Researcher: The target is protein-L-isoaspartate O-methyltransferase from Spirochaetota, possibly one domain of it, and the binder is a nanobody.

Target: MIDEIKKKEIMESLRERMIKEHLIGRDITDRNVLKAMNEIPRELFIPEKYLIDAYGDHPLPIGHGQTISQPYIVALMTQLAELTGDEKVLEIGCGSGYQAAILSKLASKVYTIERIEALAKRARSTLDSLRISNVEVIHGDGYNGHEKEAPFDAIILTAAPETIPQKLLSQLNNNGRLIAPVGDSIQELVKITRSGNQFHRETITYVRFVPMLKGAINN

Starting nanobody: QVQLQESGGGLVQPGGSLRLSCAASGLTSSDISTSWYRQAPGKERELVATTSSGTGITQYADSVKGRFTISRDNAKNTVSLQMNSLKPEDTAVYYCNLFEWTLEGYGDYWGQGTQVTVSS

Predicted complex (target, then binder):
Amino acid sequence: MIDEIKKKEIMESLRERMIKEHLIGRDITDRNVLKAMNEIPRELFIPEKYLIDAYGDHPLPIGHGQTISQPYIVALMTQLAELTGDEKVLEIGCGSGYQAAILSKLASKVYTIERIEALAKRARSTLDSLRISNVEVIHGDGYNGHEKEAPFDAIILTAAPETIPQKLLSQLNNNGRLIAPVGDSIQELVKITRSGNQFHRETITYVRFVPMLKGAINN
Amino acid sequence: QVQLQESGGGLVQPGGSLRLSCAASGLTSSDISTSWYRQAPGKERELVATTSSGTGITQYADSVKGRFTISRDNAKNTVSLQMNSLKPEDTAVYYCNLFEWTLEGYGDYWGQGTQVTVSS
């Protein structure tokens, strides 16, 4: 095991490298997104056996067939949401809780839905350890959104549906943004902006996310 | 596609040395993490050492620090574990594990294991 003092120094160094090379070195320019990415310790959201790869330029497994997204993709989706600090945000696919933690630094309130109970509980525990209090983790079916608290100023999908669920679009506030991977064998990251009853869709890039599945799993 | 071949195990006296090798074929990415695990009879498999080409970080289990050294030969796609000052408690089957990291995900591959026995 890495000495705890050396571990902290190594993780901080890797996080700085992630910021410079994987984020700024690409197209992440939003200073608040970069600040959030620097403040949140990604290593707390992954199994310890992957510690030395915590800040690698790729996804990592987190159990239950799920992954924590590549740091660049997390930053890009957050930047595309155009958060200014006052937003109510919905995330579908809490997973490790890492994306929710990043969003928590940039929005007033985050609701995140996780279909797998074990992951929902683990994410809640990790967020509590970081004293993040503006995130509510909900064990449930992501296809239903969270109508009780709708509408949302931004909706982030971290799992890929074949097509964007209409229920999620209907829960988007006027001028709200939905950021999602869409497709099955070929997936596109899209940004949908609502204007009244009209939705503008733009394709950002090709991606590969886990599929968005219906229902909720207890355990 | 990706295949791992371990070698270098055997029988050695306490205080002796062995060098394990893990050769990988079929890789499509240079961003890889290679680990050595070991499993003694009746015990769970435990991490011994790991190294990442992507981050450049190497990590060792406390029980082997200062005695074992993991090293990488990128030209041969081979990772070695130099095991010095061997003790009877190091007796185990040693497994090579390789994660191949890609922008779209990962591959998780295991070797068949090689026996290390430390006995007088």

Where do they meet?

Modeller: Mostly on target loops spanning E48 to H58, the adjoining L60 and P61, and a helix bearing I10, L14 and R17. The nanobody's CDR2 covers target I52, while CDR3 lies across the stretch from H58 to P61. Numbering is sequential along each chain, without an antibody scheme. All structures and binding changes here are computed predictions, not measurements.

Researcher: How does T55S in CDR2 rate for binding?

Modeller: Neutral, most likely, so the start remains the reference, our best design so far. Serine keeps threonine's hydrogen bond to the target's I52 backbone and touches target L14, but the backbone bond to target R17 goes.

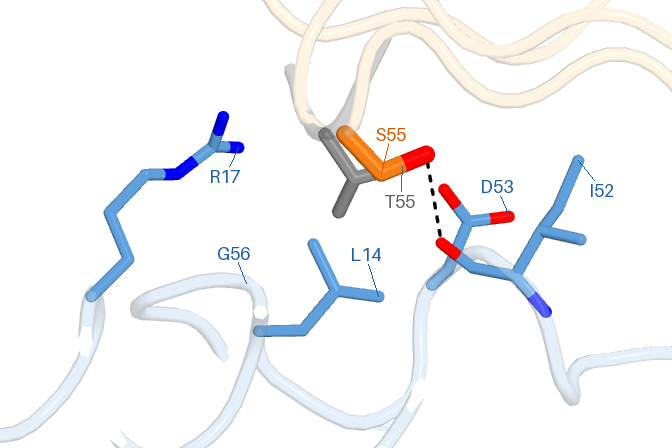
T55S near target L14, R17 and I52, with the old side chain gray, the new one orange and target residues blue. Dashes in these pictures mark polar contacts in a single prediction; only those that persist from model to model count as bonds in the text.

Researcher: Does W101F in CDR3 leave affinity intact?

Modeller: No, predicted affinity drops. Tryptophan rests against target Y50, D53, H58, L60 and P61. A smaller ring may cover that patch poorly, though the mutant cannot be placed reliably.

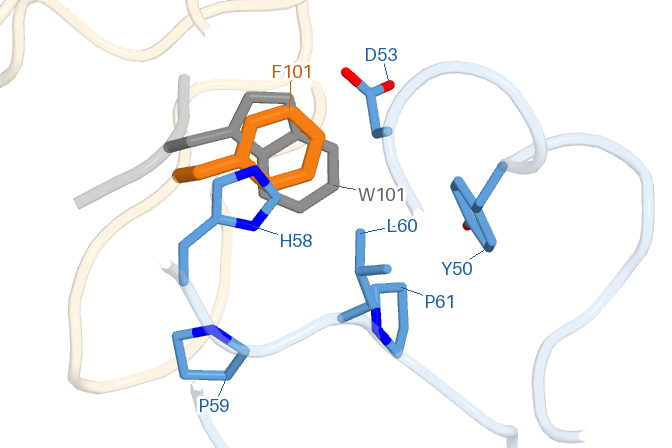
W101F beside target Y50, D53, H58, L60 and P61.

Researcher: Does L103R in CDR3 gain or lose affinity?

Modeller: It gains predicted affinity and becomes the reference. Leucine only grazes target D57, P59 and Q70, whereas arginine forms a salt bridge with D57. That pairing seems to outweigh the like charge of target R26 nearby and binder W101's lost contact with target Y50.

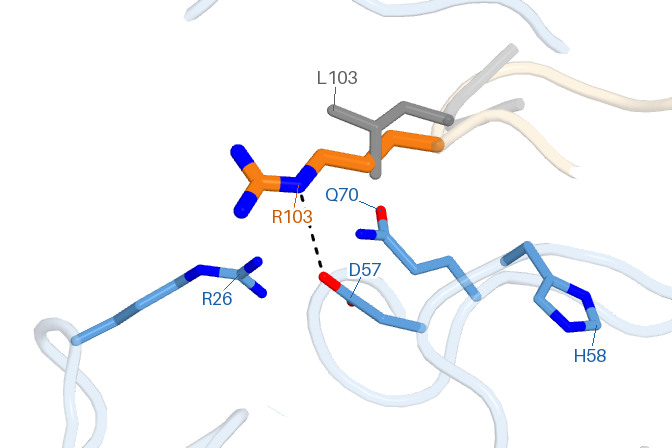
L103R among target R26, D57, H58 and Q70.

Researcher: What is expected of D31Y in CDR1?

Modeller: Binding is likely much impaired relative to the reference. Aspartate merely brushes target H58 and the mutant has no dependable placement, so the contacts don't explain the loss.

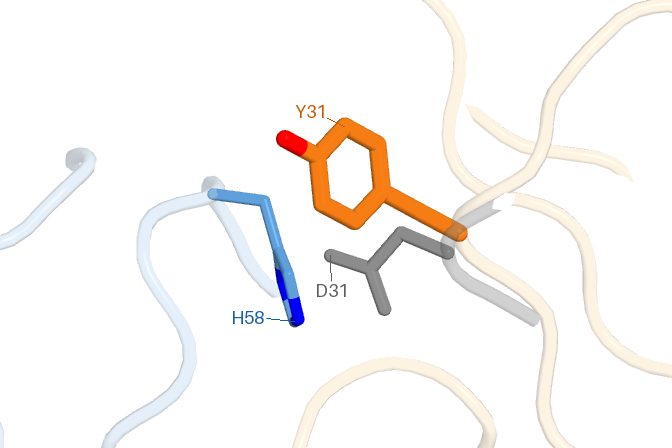
D31Y beside target H58.

Researcher: How would you rate E104W in CDR3?

Modeller: Most likely neutral, and it is not kept. Glutamate skims target P59 and R208. Tryptophan lies against target V207 and R208, but binder R103 loses its salt bridge, so gain and loss may cancel.

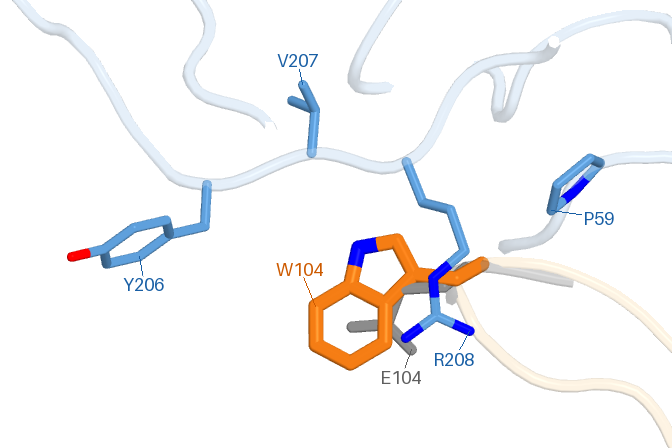
E104W near target P59, Y206, V207 and R208.

Researcher: With R103 now in the binder, does T55S preserve affinity?

Modeller: Predicted affinity actually increases, making this the reference. Serine retains threonine's contact with target L14 and bond to the I52 backbone, while the bond to target R17 disappears. These contacts don't explain the gain, but the earlier neutral result suggests that an edit's value can depend on its background.

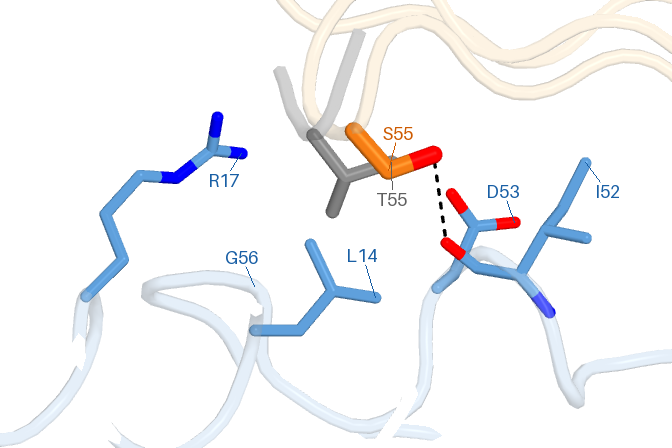
T55S beside target L14, R17, I52 and D53.

Researcher: Is affinity gained or lost with I57L in CDR2?

Modeller: Gained, as modelled, and the edit is carried forward. Leucine keeps isoleucine's hydrophobic contacts with target I10 and I52, though both it and binder S55 lose touch with target L14. Its different branching may fit better, but no new contact shows that.

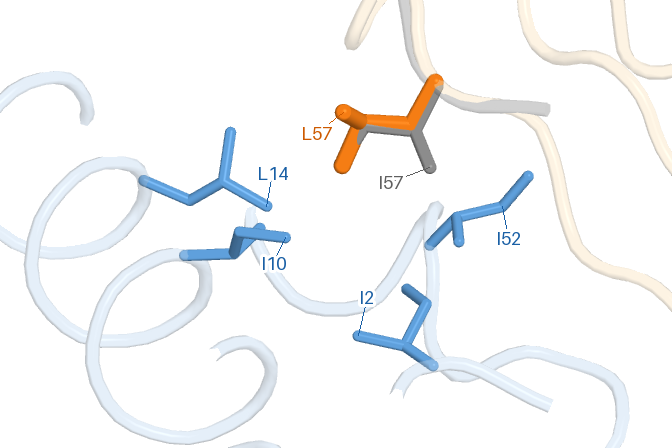
I57L among target I2, I10, L14 and I52.

Researcher: What is the outlook for S33M in CDR1 with G105Y in CDR3?

Modeller: Likely far weaker binding than the reference. Serine hydrogen-bonds to target D53, and glycine sits at the edge of target H58 and P59. Both replacements add bulk and might crowd the site, but the mutant's placement is uncertain and neither edit is isolated.

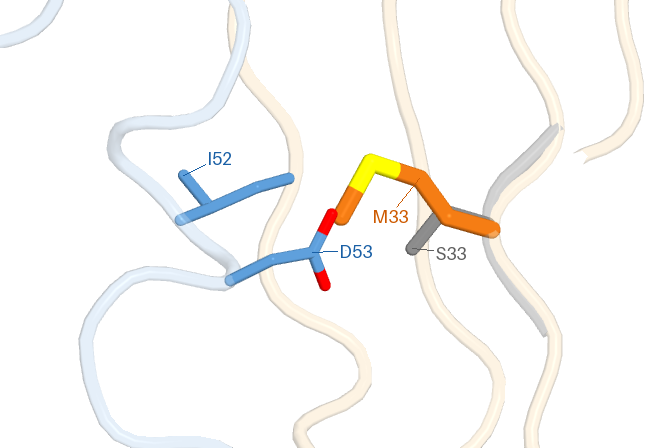
S33M near target I52 and D53, with the mutant laid onto the reference's pose.

Researcher: Rate Y106G in CDR3 as a change to binding.

Modeller: Very harmful, most likely. Tyrosine nestles against target L60, P61 and T67, while glycine holds no lasting contact. Binder W101 regains target Y50, apparently too little to replace the ring. Glycine may also loosen the loop.

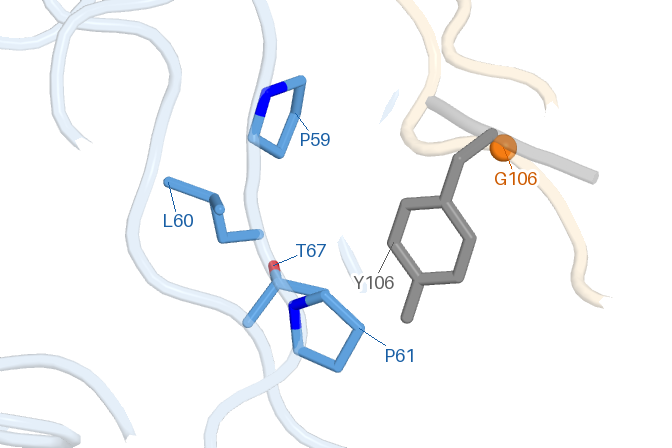
Y106G beside target P59, L60, P61 and T67.

Researcher: Does affinity hold with S55D?

Modeller: No, it is predicted to drop steeply. Aspartate trades the bond to the target's I52 backbone for a salt bridge with target R17. Binder S52 and Q59 also lose their packing against I52, and S52 its bond to target D53. One new charge pair seems a poor exchange for that network.

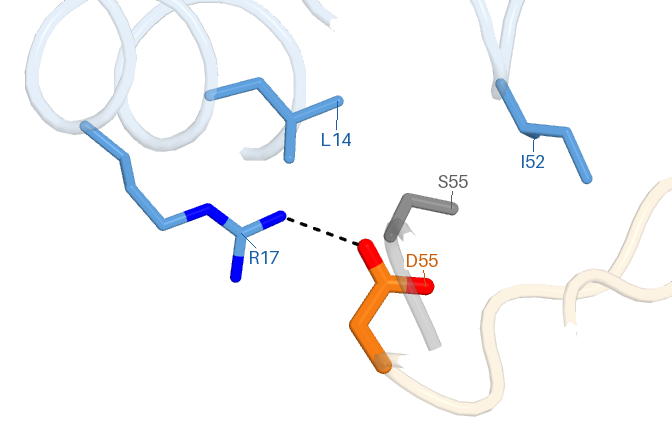
S55D near target L14, R17 and I52.

Researcher: Does the S33Y mutant gain or lose affinity?

Modeller: It loses a great deal of predicted affinity. Serine's small hydroxyl side chain bonds to target D53. Tyrosine carries its hydroxyl much farther out, on a ring that may not fit, though no trustworthy pose confirms this.

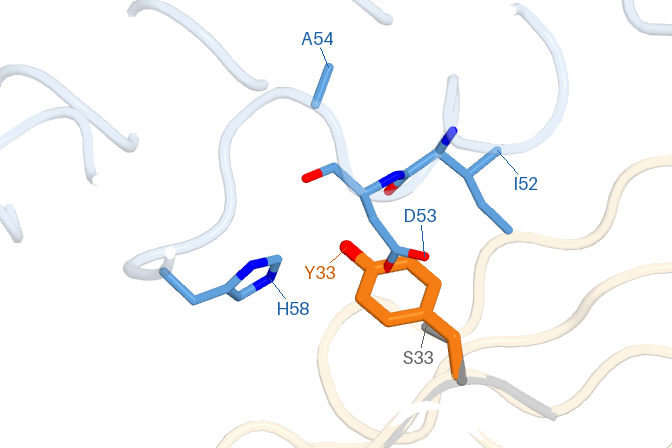
S33Y near target I52, D53, A54 and H58, with the mutant laid onto the reference's pose.

Researcher: What should we expect from T58N in CDR2 with T102Y in CDR3?

Modeller: Binding is likely improved, and both edits enter the reference. Before and after, binder position 58 only skims target I2 and I52, as position 102 does target D57, H58 and P59. The contacts don't explain the gain, and neither edit can be credited alone.

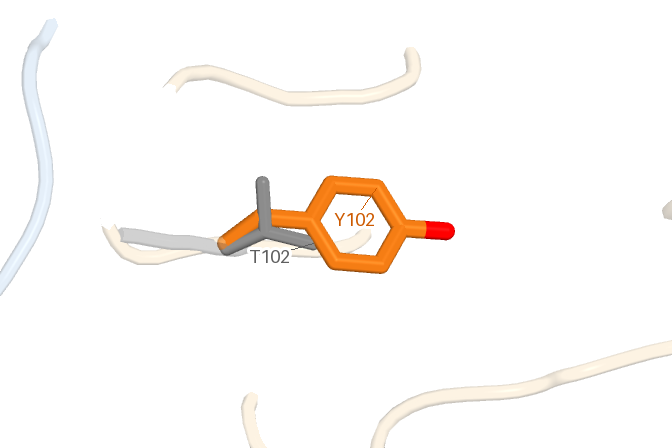
T102Y, with no target residue close enough to be drawn.

Researcher: How does D31G with S55G rate?

Modeller: Very harmful to binding, most likely. In the reference, binder D31 grazes target H58, while binder S55 touches target L14 and bonds to the I52 backbone. Glycines remove both side chains and may make CDR1 and CDR2 floppier. The mutant has no reliable pose, and the two effects cannot be separated.

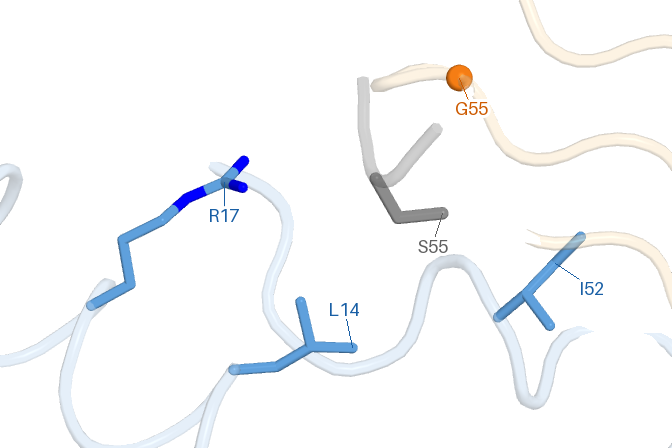
S55G near target L14, R17 and I52, with the mutant laid onto the reference's pose.

Researcher: Is affinity intact after W101I?

Modeller: No, computed affinity falls sharply. Tryptophan spans target D53, H58, L60 and P61, but isoleucine reaches only H58. Binder F99 picks up target L60, yet the R103 salt bridge goes, as do binder L47's contact with target K49 and binder Q59's bond to the target's E48 backbone. The broad ring may help seat the whole nanobody.

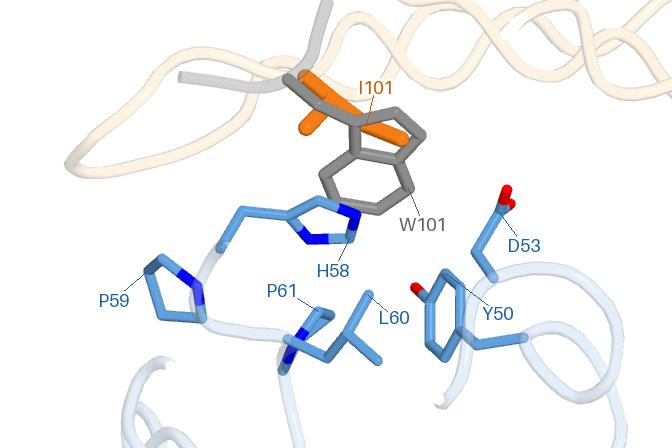
W101I among target Y50, D53, H58, L60 and P61.

Researcher: Does S55M with W101M gain or lose affinity?

Modeller: It is predicted to lose heavily. Methionine offers neither serine's hydroxyl beside target I52 nor tryptophan's flat face against target H58, L60 and P61. That fits earlier results at both positions, but the pose is unresolved and neither edit can be blamed alone.

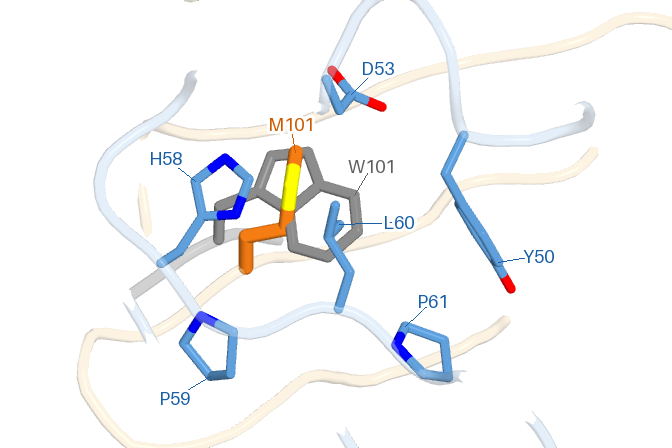
W101M near target Y50, D53, H58, L60 and P61.

Researcher: Which design ranks best overall?

Modeller: The one carrying T55S, I57L, T58N, T102Y and L103R. Its predicted binding is far better than the start's, and its interface is modelled with confidence.

Best design: QVQLQESGGGLVQPGGSLRLSCAASGLTSSDISTSWYRQAPGKERELVATTSSGSGLNQYADSVKGRFTISRDNAKNTVSLQMNSLKPEDTAVYYCNLFEWYREGYGDYWGQGTQVTVSS

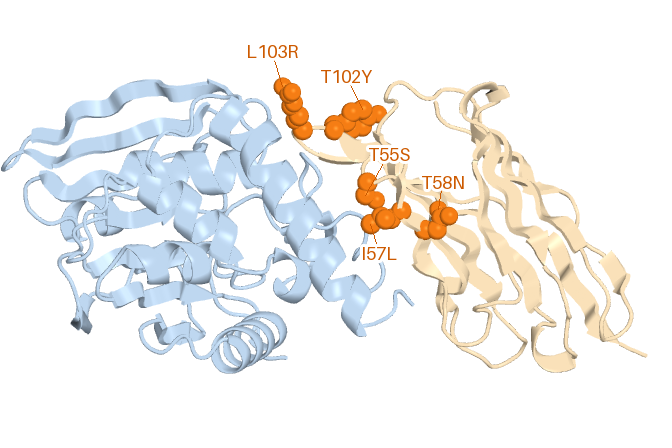
The whole final complex, with the target pale blue, the binder pale orange and side chains that differ from the start as orange spheres.

Researcher: What does this target want from a binder?

Modeller: The predictions favor large aromatic side chains over target L60 and P61: tryptophan at binder position 101, where even phenylalanine falls short, and tyrosine at 106. They favor arginine at 103, opposite target D57.

Around target I52 and D53, they favor small hydrogen-bonding serines at binder positions 33 and 55, with hydrophobic leucine at 57. Binder T50, S52, Q59 and F99 also line the modelled interface, though no mutant tests them, and N58 and Y102 are supported only as a pair.

They argue against shrinking binder W101 or Y106, putting bulky tyrosine at 31 or 33, and placing aspartate at 55, where a salt bridge comes at the expense of the surrounding contacts.